# Design review: a minibinder for a Lactobacillaceae nucleotidyltransferase domain protein

The target is a polymerase beta nucleotidyltransferase domain-containing protein from Lactobacillaceae, and the sequence used may cover just one domain of it.

Target sequence: MIYSIEEISRRIKPIAKKYQISAMYLYGSYARGDATEHSDIDLAYKREGSLVRGLLKMSSLKMDLEQVLEKDVDIVPLESFEEPIIQQRHPRYIKNVKVSEVPIYVA

Starting design, a 90-residue minibinder: SGFSDKEIVARLIRATVNENDAEVESILLALNNGEYRKAKRRLRRLLRRAREILEDFPEDERIAGRARFRIRILKGIIFLLQYVHFFYGN

A model of the two together, with the target as the first chain:
């Protein structure tokens, strides 16, 4: 099954509210429109102001998202893209996120 | 970071499997030695075993429930290991 962006948005909304996340973005193959049945769903979320503090909550968020989407989900905080070490190590990754990202939830 | 990422992973692994499990100790040793691929491969093996248990005993709620919990935690651990390694590891 390959979800539409609208369906992803609908399914993740209760999870975003549960964790008090103010914004979520889709990126990668689903955002580009070239996802396959085996593609992970790639999501970025605004960590600031949310309940997603620390690695355990991040893992819980991932698992809850995977439950409602019934697919493998990768997540990353938006704030990671502003960390100098990540900008230095992964400039292509950040560029690919920025050119493909699509908002799917705004509180 | 206020915590060692290895310590967080170790706590999650022990919460998922018996603390005396030799496989847990092998995974923790691999993480301590920087053997990321070995640790990930062993975690994936535990995940596969938990999935097989769920497949074999789907009607036994105690066994299936325990297997579902293990699957959920192991997926989380593998994700955290990959995240930390990709963004902050060398």
């Amino acid at each position: 099954m390959i979800y539409s962006i609208e369906e992803i948005s609908r399914r993740i909304k209760p999870i975003a509210k549960k964790y008090q996340i103010s914004a979520m973005y889709l990126y990668g193959s689903y955002a580009r429109g070239d996802a396959t049945e085996h593609s992970d769903i790639d999501l970025a979320y605004k960590r600031e102001g949310s309940l997603v503090r620390g690695l355990l909550k991040m893992s819980s968020l991932k698992m809850d998202l995977e439950q409602v989407l019934e697919k493998d989900v990768d997540i990353v905080p938006l704030e990671s893209f502003e960390e100098p070490i990540i900008q230095q190590r992964h400039p292509r990754y950040i560029k690919n996120v920025k050119v493909s990202e699509v908002p799917i939830y705004v509180a | 970071s206020g915590f060692s990422d290895k310590e967080i992973v170790a706590r999650l692994i022990r919460a998922t499997v018996n603390e005396n499990d030799a496989e847990v100790e092998s995974i923790l040793l691999a993480l301590n030695n920087g053997e990321y691929r070995k640790a990930k491969r062993r975690l994936r093996r535990l995940l596969r075993r938990a999935r097989e248990i769920l497949e074999d005993f789907p009607e036994d709620e105690r066994i299936a429930g325990r297997a579902r919990f293990r699957i959920r935690i192991l997926k989380g651990i593998i994700f955290l290991l990959q995240y930390v390694h990709f963004f902050y590891g060398n």

The site on the target combines a helical stretch from Leu55 to Glu66, a strand carrying Ile75, Val76 and Pro77, and helix and loop residues from Ser80 to Tyr93. Much of it is hydrophobic, with charged and polar groups interspersed. The binder meets it mainly through helix 4.

Every structure and binding effect described here is a computational prediction, and none is a measurement. Each variant is built on the current lead, initially the starting design, and compared with it. Substitutions are always in the binder.

## 1. p.Phe79Leu + p.Tyr83Met

In binder helix 4, Phe79 rests against target Met58, Lys62 and Ile75, while Tyr83 lies on target Met58 and Pro77 and hydrogen-bonds to Ser80. The predicted verdict on p.Phe79Leu + p.Tyr83Met is greatly reduced binding.

The variant has no reliable bound position, so its contacts are unknown. Both replacements are hydrophobic, which suggests that ring shape or the tyrosine hydroxyl supplies something that greasiness alone does not.

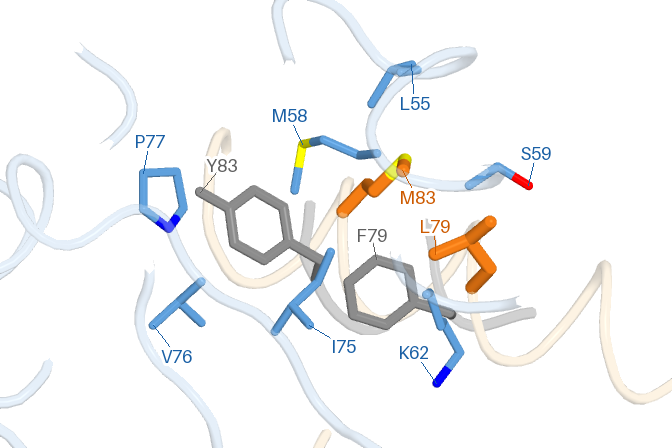
Close-up of p.Phe79Leu + p.Tyr83Met, with old side chains in gray, new ones in orange and target residues, including Met58, Lys62, Ile75 and Pro77, in blue. Each close-up shows one of several predicted models, with close polar atoms joined by dashes; some don't hold up in repeat predictions, and the text doesn't count them.

## 2. p.Leu12Met + p.Arg72Leu

Binder Leu12, in helix 1, touches target Leu56, and binder Arg72, in helix 4, leans on target Met63. In the double mutant, predicted binding is diminished.

Its placement on the target is uncertain. Leucine might seem a natural partner for methionine, but it lacks arginine's reach and charge; the more flexible side chain at position 12 could equally be responsible.

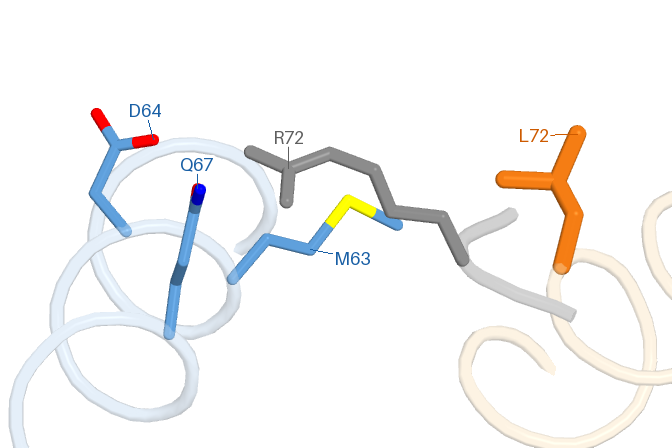
Close-up of p.Arg72Leu with target Met63, Asp64 and Gln67.

## 3. p.Phe79Thr + p.Phe87Tyr

Binder Phe79 contacts target Met58, Lys62 and Ile75, and Phe87, two turns along the helix, sits among target Val76, Ile86 and Tyr93. Carrying both substitutions, the binder is expected to attach far less firmly.

No dependable complex emerges. Threonine probably leaves the space of a ring unfilled, and tyrosine may bring a hydroxyl into largely nonpolar surroundings.

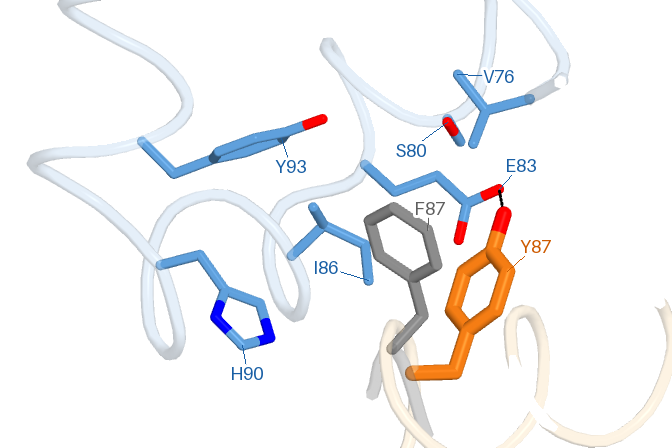
Position of p.Phe87Tyr relative to target Val76, Ile86 and Tyr93.

## 4. p.Tyr83Ser + p.Phe86Lys

The binder is changed at Tyr83, which meets target Met58, Pro77 and Ser80, and at Phe86, which lies late in helix 4 against target His90 and Tyr93 and has a backbone hydrogen bond with His90. What follows for predicted binding is severe impairment.

The new contacts cannot be assigned. Trading two aromatic rings for a small polar group and a charged chain likely sacrifices much buried surface.

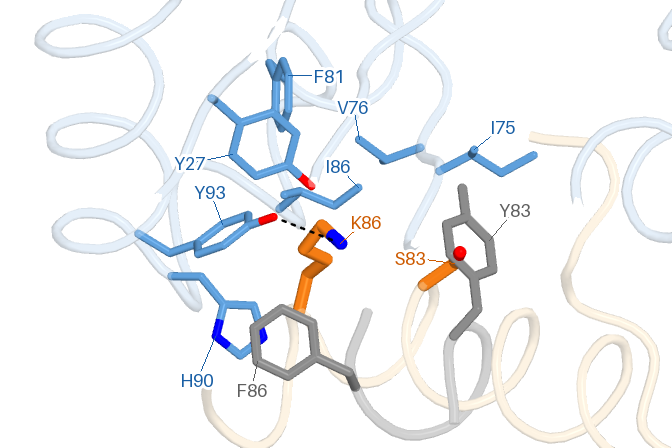
View of p.Tyr83Ser + p.Phe86Lys with target residues including Ile75, Val76, His90 and Tyr93.

## 5. p.Arg72Gly + p.Tyr88Lys

Binder Arg72 touches target Met63. Tyr88, at the end of binder helix 4, contacts target Glu83, Ile85 and Ile86 and hydrogen-bonds to the glutamate. Grafting these substitutions onto the current lead loosens its predicted grip.

The binding mode is unresolved. Lysine could in principle pair with target Glu83 but may cover the isoleucines poorly, while glycine removes a side chain and tends to destabilize helices.

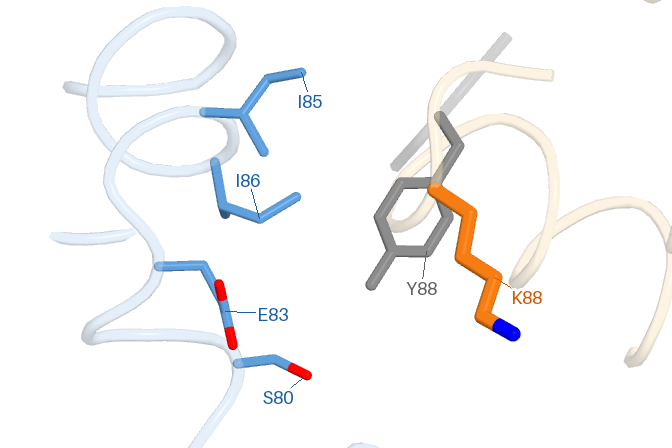
Close-up of p.Tyr88Lys with target Ser80, Glu83, Ile85 and Ile86.

## 6. p.Phe79Arg + p.Phe86Leu

This variant replaces the binder rings facing target Met58, Lys62 and Ile75 (Phe79) and target His90 and Tyr93 (Phe86). The computed verdict is sharply reduced binding.

There is no trustworthy arrangement to inspect. Arginine would put a positive charge near target Lys62 and its nonpolar neighbours, a plausible penalty alongside the loss of both rings.

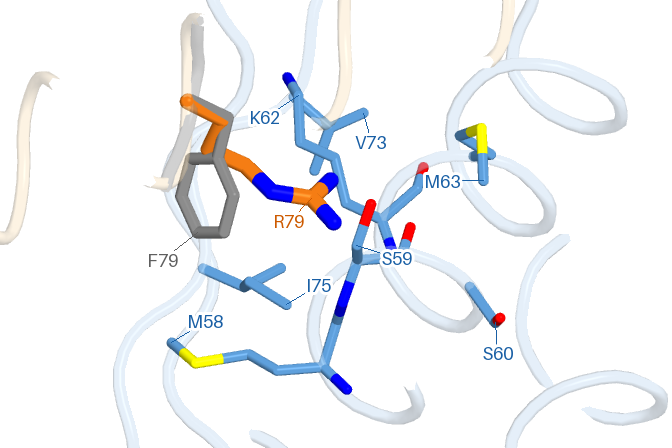
The p.Phe79Arg substitution, with the variant laid onto the earlier design's pose, near target Met58, Lys62 and Ile75.

## 7. p.Ile8Leu + p.Lys75Gln

Binder Ile8, in helix 1, has no lasting contact with the target, whereas Lys75, in helix 4, forms salt bridges with target Glu66 and Asp72. For this mutant, modelled binding is greatly diminished.

The binder cannot be placed with confidence. Neutral glutamine cannot form salt bridges, making it the likelier cause, although leucine at position 8 might disturb the binder's own fold.

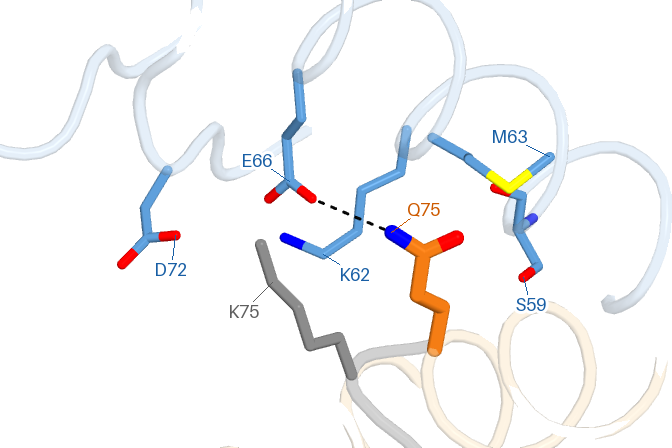
View of p.Lys75Gln with target Lys62, Met63, Glu66 and Asp72.

## 8. p.Asp5Asn + p.Phe86Leu

Binder Asp5, in helix 1, only grazes target Leu55, while Phe86 lies against target His90 and Tyr93. Carrying this pair, the binder is predicted to attach much less firmly.

Its orientation is undetermined. With a second large loss involving p.Phe86Leu, now beside a mild peripheral change, suspicion falls on the missing ring, though neither variant isolates it.

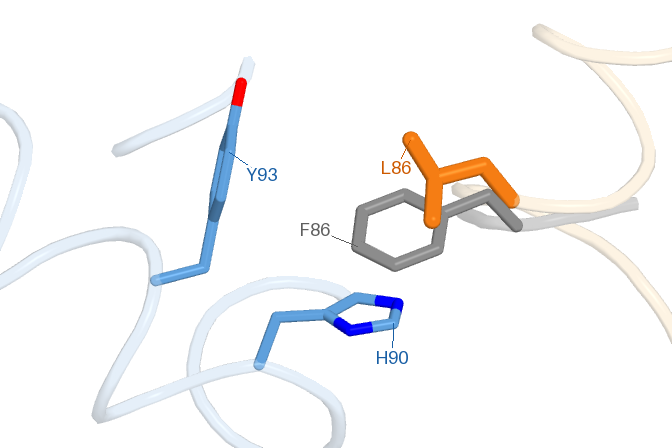
Close-up of p.Phe86Leu with target His90 and Tyr93.

## 9. p.Ile73Val + p.Phe86Met

The binder is changed in helix 4 at Ile73, which brushes target Met63, and at Phe86, the partner of target His90 and Tyr93. The expected consequence for binding is major impairment.

No clear interface is available. Methionine approaches phenylalanine in size but has no flat face to offer the target's rings, which may matter more than the trimming at position 73.

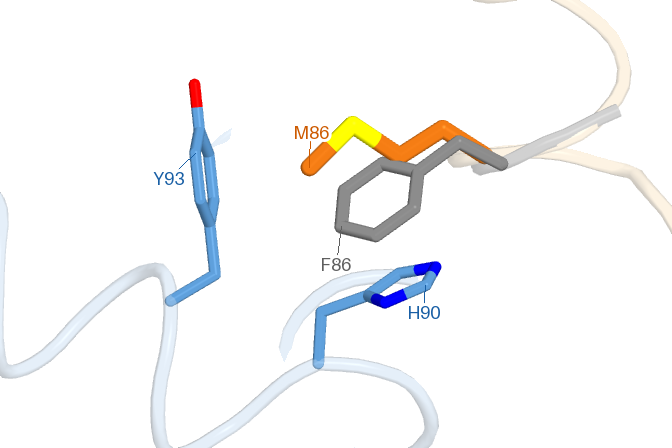
Close-up of p.Phe86Met with target His90 and Tyr93.

## 10. p.Arg72Gln + p.Tyr88Leu

Binder Arg72 meets target Met63, and binder Tyr88 meets target Glu83, Ile85 and Ile86. Grafting glutamine and leucine onto these positions greatly loosens the current lead's modelled grip.

The complex is poorly defined. Losing tyrosine's hydrogen bond or arginine's charge may contribute, but the contacts do not explain why this pair fares worse than the harsher-looking one in variant 5.

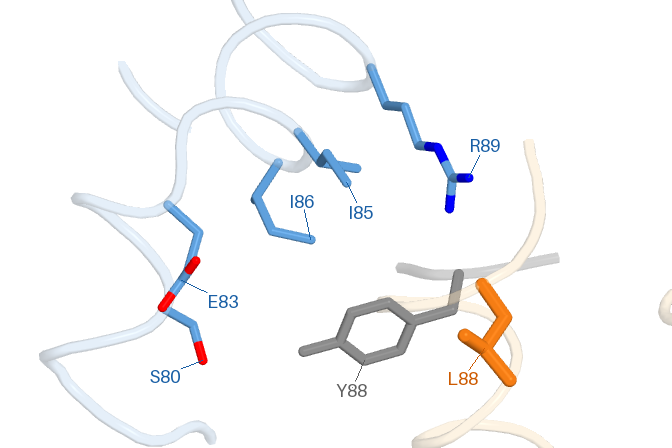
Position of p.Tyr88Leu relative to target Glu83, Ile85, Ile86 and Arg89.

## 11. p.Asp5Ile + p.Phe79Lys

Binder Asp5 lies at the fringe of target Leu55, and binder Phe79 sits against target Met58, Lys62 and Ile75. The verdict on these substitutions is a steep reduction in predicted binding.

New contacts cannot be read reliably. Like arginine, lysine at position 79 would bring charge to a mostly nonpolar patch beside target Lys62, though a contribution from position 5 is possible.

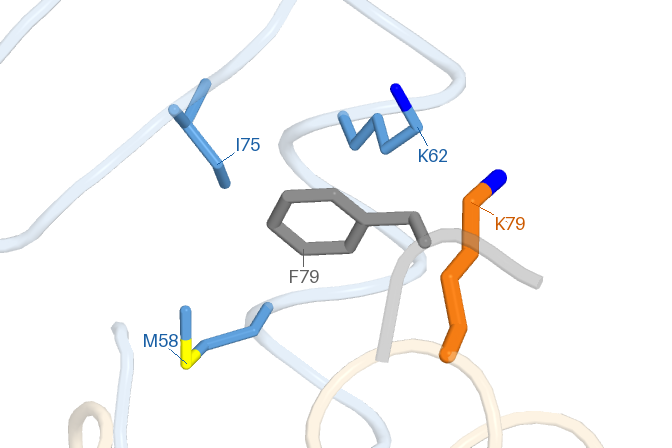
View of p.Phe79Lys with target Met58, Lys62 and Ile75.

## 12. p.Phe86Tyr + p.Phe87Gly

These adjacent binder rings share target Tyr93, with Phe86 also reaching target His90 and Phe87 reaching target Val76 and Ile86. The mutant's computed binding is heavily diminished.

It settles into no convincing position. Glycine strips away the ring at 87 and may fray the helix, so the result says little about whether tyrosine alone would be tolerated at 86.

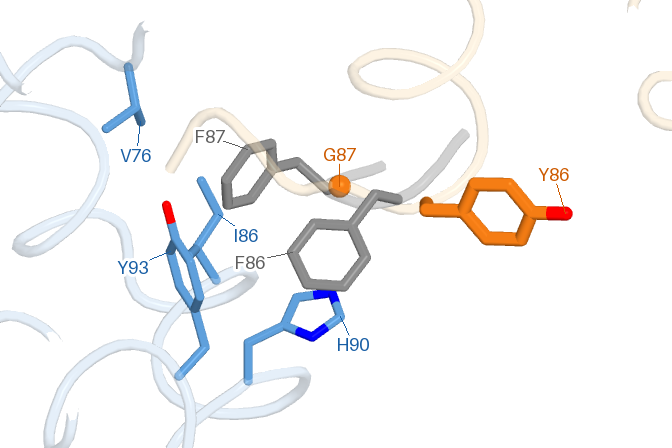
The p.Phe86Tyr + p.Phe87Gly variant laid onto the earlier design's pose, with target Val76, Ile86, His90 and Tyr93.

## 13. p.Phe86Leu + p.Gly89Trp

Binder Phe86 contacts target His90 and Tyr93, and Gly89, in the binder's closing loop, has a backbone hydrogen bond with target Arg89. Carrying both changes, the binder is expected to hold far less firmly.

The bound geometry is uncertain. All the variants containing p.Phe86Leu show large losses, and here tryptophan may also restrict a backbone shape that glycine allows.

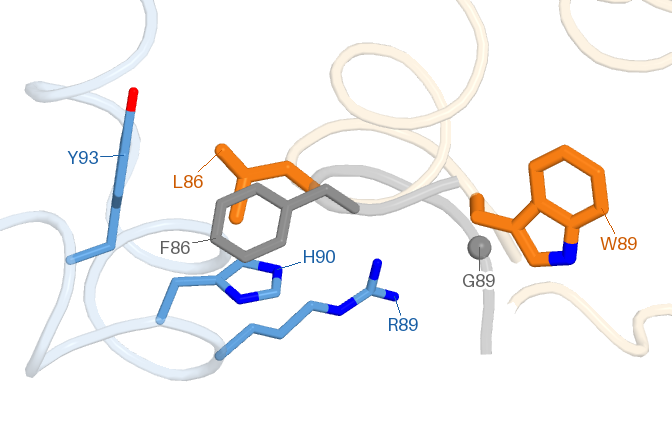
Close-up of p.Phe86Leu + p.Gly89Trp with target Arg89, His90 and Tyr93.

## 14. p.Asp5Ser + p.Glu25Arg

The binder is changed at Asp5, which skims target Leu55, and at Glu25, a helix 2 residue with no persistent target contact. What follows for predicted binding is enhancement, and this variant becomes the current lead.

Neither new residue touches the target consistently, but binder Lys75 gains contact with target Met63. The contacts offer little explanation. Removing negative charge may suit the site's acidic residues, or the helices may settle differently.

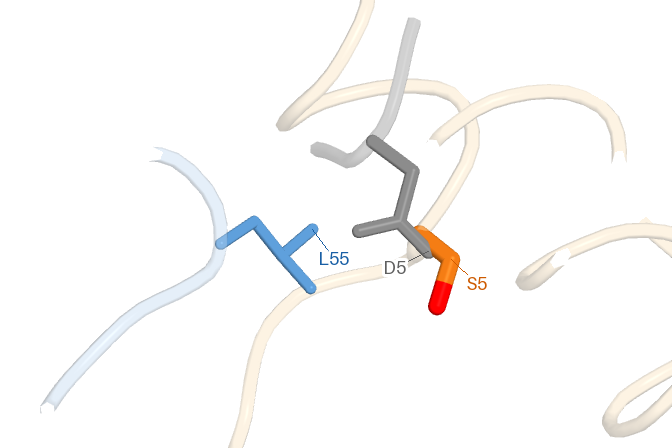
View of p.Asp5Ser with target Leu55.

## 15. p.Ile73Leu + p.Tyr83Trp

In the current lead, binder Ile73 has no regular target partner, while Tyr83 contacts target Met58 and Pro77 and hydrogen-bonds to Ser80. Grafting on this pair drastically loosens the predicted grip.

No firm placement results. Tryptophan is aromatic but bulkier and lacks the hydroxyl, so position 83 may need tyrosine's particular fit.

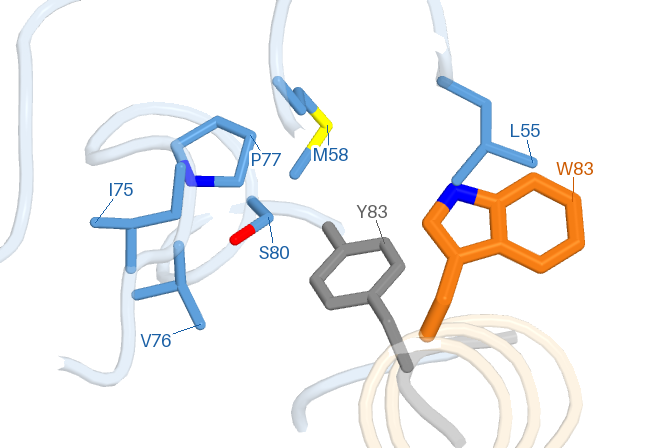
Close-up of p.Tyr83Trp with target Leu55, Met58, Pro77 and Ser80.

## 16. p.Ser5Pro + p.Tyr83Trp

Binder Ser5 makes no sustained target contact, and Tyr83 engages target Met58, Pro77 and Ser80. The modelled verdict on this pair is greatly reduced binding.

The interface is unresolved. A similar loss with a different companion strengthens the case against tryptophan at 83, although proline could also perturb helix 1.

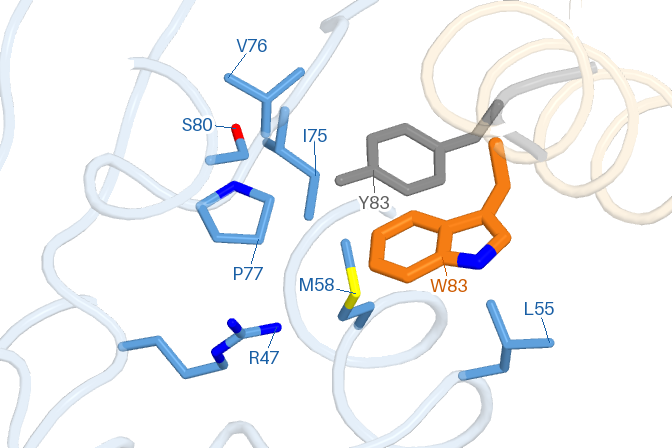
View of p.Tyr83Trp with target Arg47, Met58, Pro77 and Ser80.

## 17. p.Phe79Asn + p.Phe87Pro

Binder Phe79 now touches target Met58, Ser59, Lys62 and Ile75. Binder Phe87 sits among target Val76, Ile86 and Tyr93, with a backbone hydrogen bond to target Arg89. In this mutant, predicted binding is severely diminished.

The contacts cannot be established. Asparagine is probably too small and polar for its patch, and proline both removes an aromatic ring and risks distorting helix 4.

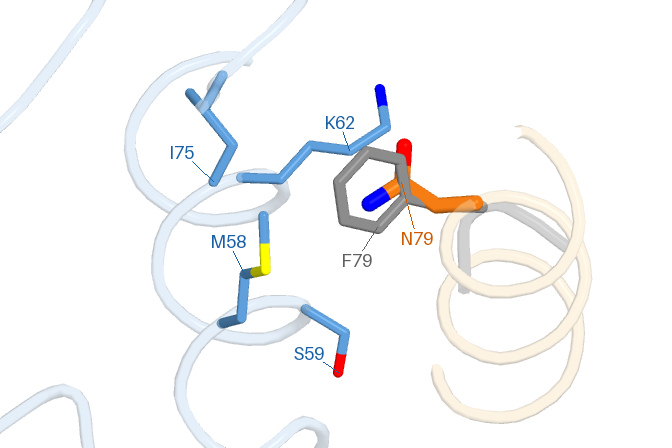
The p.Phe79Asn substitution, with the variant laid onto the earlier design's pose, near target Met58, Ser59, Lys62 and Ile75.

## 18. p.Arg14Lys + p.Glu19Gly

Neither binder Arg14, in helix 1, nor Glu19, in the following loop, keeps in contact with the target. Carrying both substitutions, the binder is predicted to attach far more firmly, and the variant becomes the current lead.

Binder Lys14 has no stable target contact, and Gly19 only grazes target Leu56. Nearby, however, binder Thr16 now rests on target Leu56, while binder Asp21 meets target Gly54 and hydrogen-bonds to the backbone of target Leu55. Glycine may let the loop bend so that its neighbours reach the target, but its effect cannot be separated from that of p.Arg14Lys.

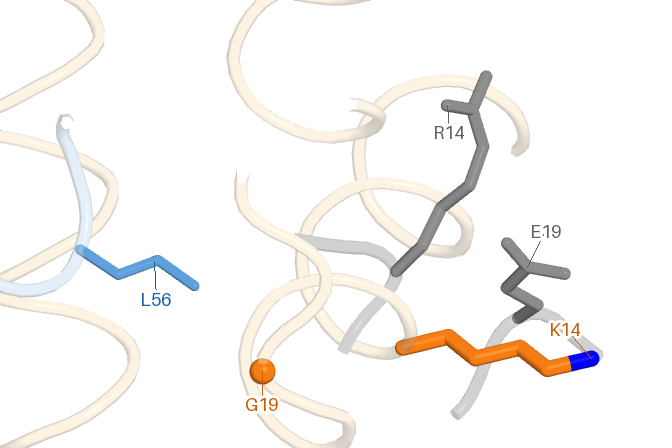
Close-up of p.Arg14Lys + p.Glu19Gly with target Leu56, the old binder laid onto the new pose.

## The best design

The best design carries p.Asp5Ser + p.Arg14Lys + p.Glu19Gly + p.Glu25Arg. Its predicted binding is far better than that of the starting design, and its interface is modelled with confidence.

Final sequence: SGFSSKEIVARLIKATVNGNDAEVRSILLALNNGEYRKAKRRLRRLLRRAREILEDFPEDERIAGRARFRIRILKGIIFLLQYVHFFYGN

Binder Asp21 hydrogen-bonds to the backbone of target Leu55 and Leu56, plausibly capping the start of that helix. Binder Arg25 and Val84 touch target Leu55. Binder Arg72 forms a salt bridge with target Asp64, and binder Lys75 retains the one with target Glu66.

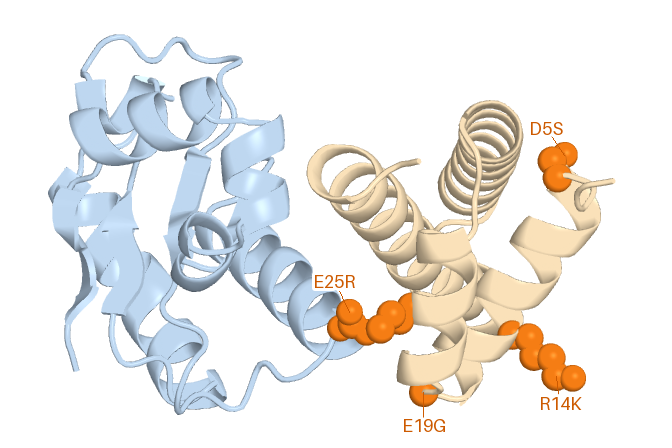
The whole final complex, with the target in pale blue, the binder in pale orange and side chains that differ from the start as orange spheres.

## What this target wants

The predictions favor an aromatic face on binder helix 4: phenylalanine at 79 against target Met58 and Ile75, tyrosine at 83 reaching target Ser80, phenylalanines at 86 and 87 around target Tyr93, and tyrosine at 88 reaching target Glu83. They also favor long, positively charged side chains at 72 and 75, which can lie along target Met63 and pair with nearby acids. Because all substitutions come in pairs, these individual preferences are inferences.

Every variant that alters one of these positions is predicted to bind less well, which argues against shrinking the rings, replacing them with aliphatic or charged groups, or enlarging position 83 to tryptophan. The predictions instead favor preserving that face and adjusting its surroundings, with less negative charge around binder helices 1 and 2, a flexible loop between them, and Thr16 and Asp21 brought against the target's Gly54 to Leu56 segment.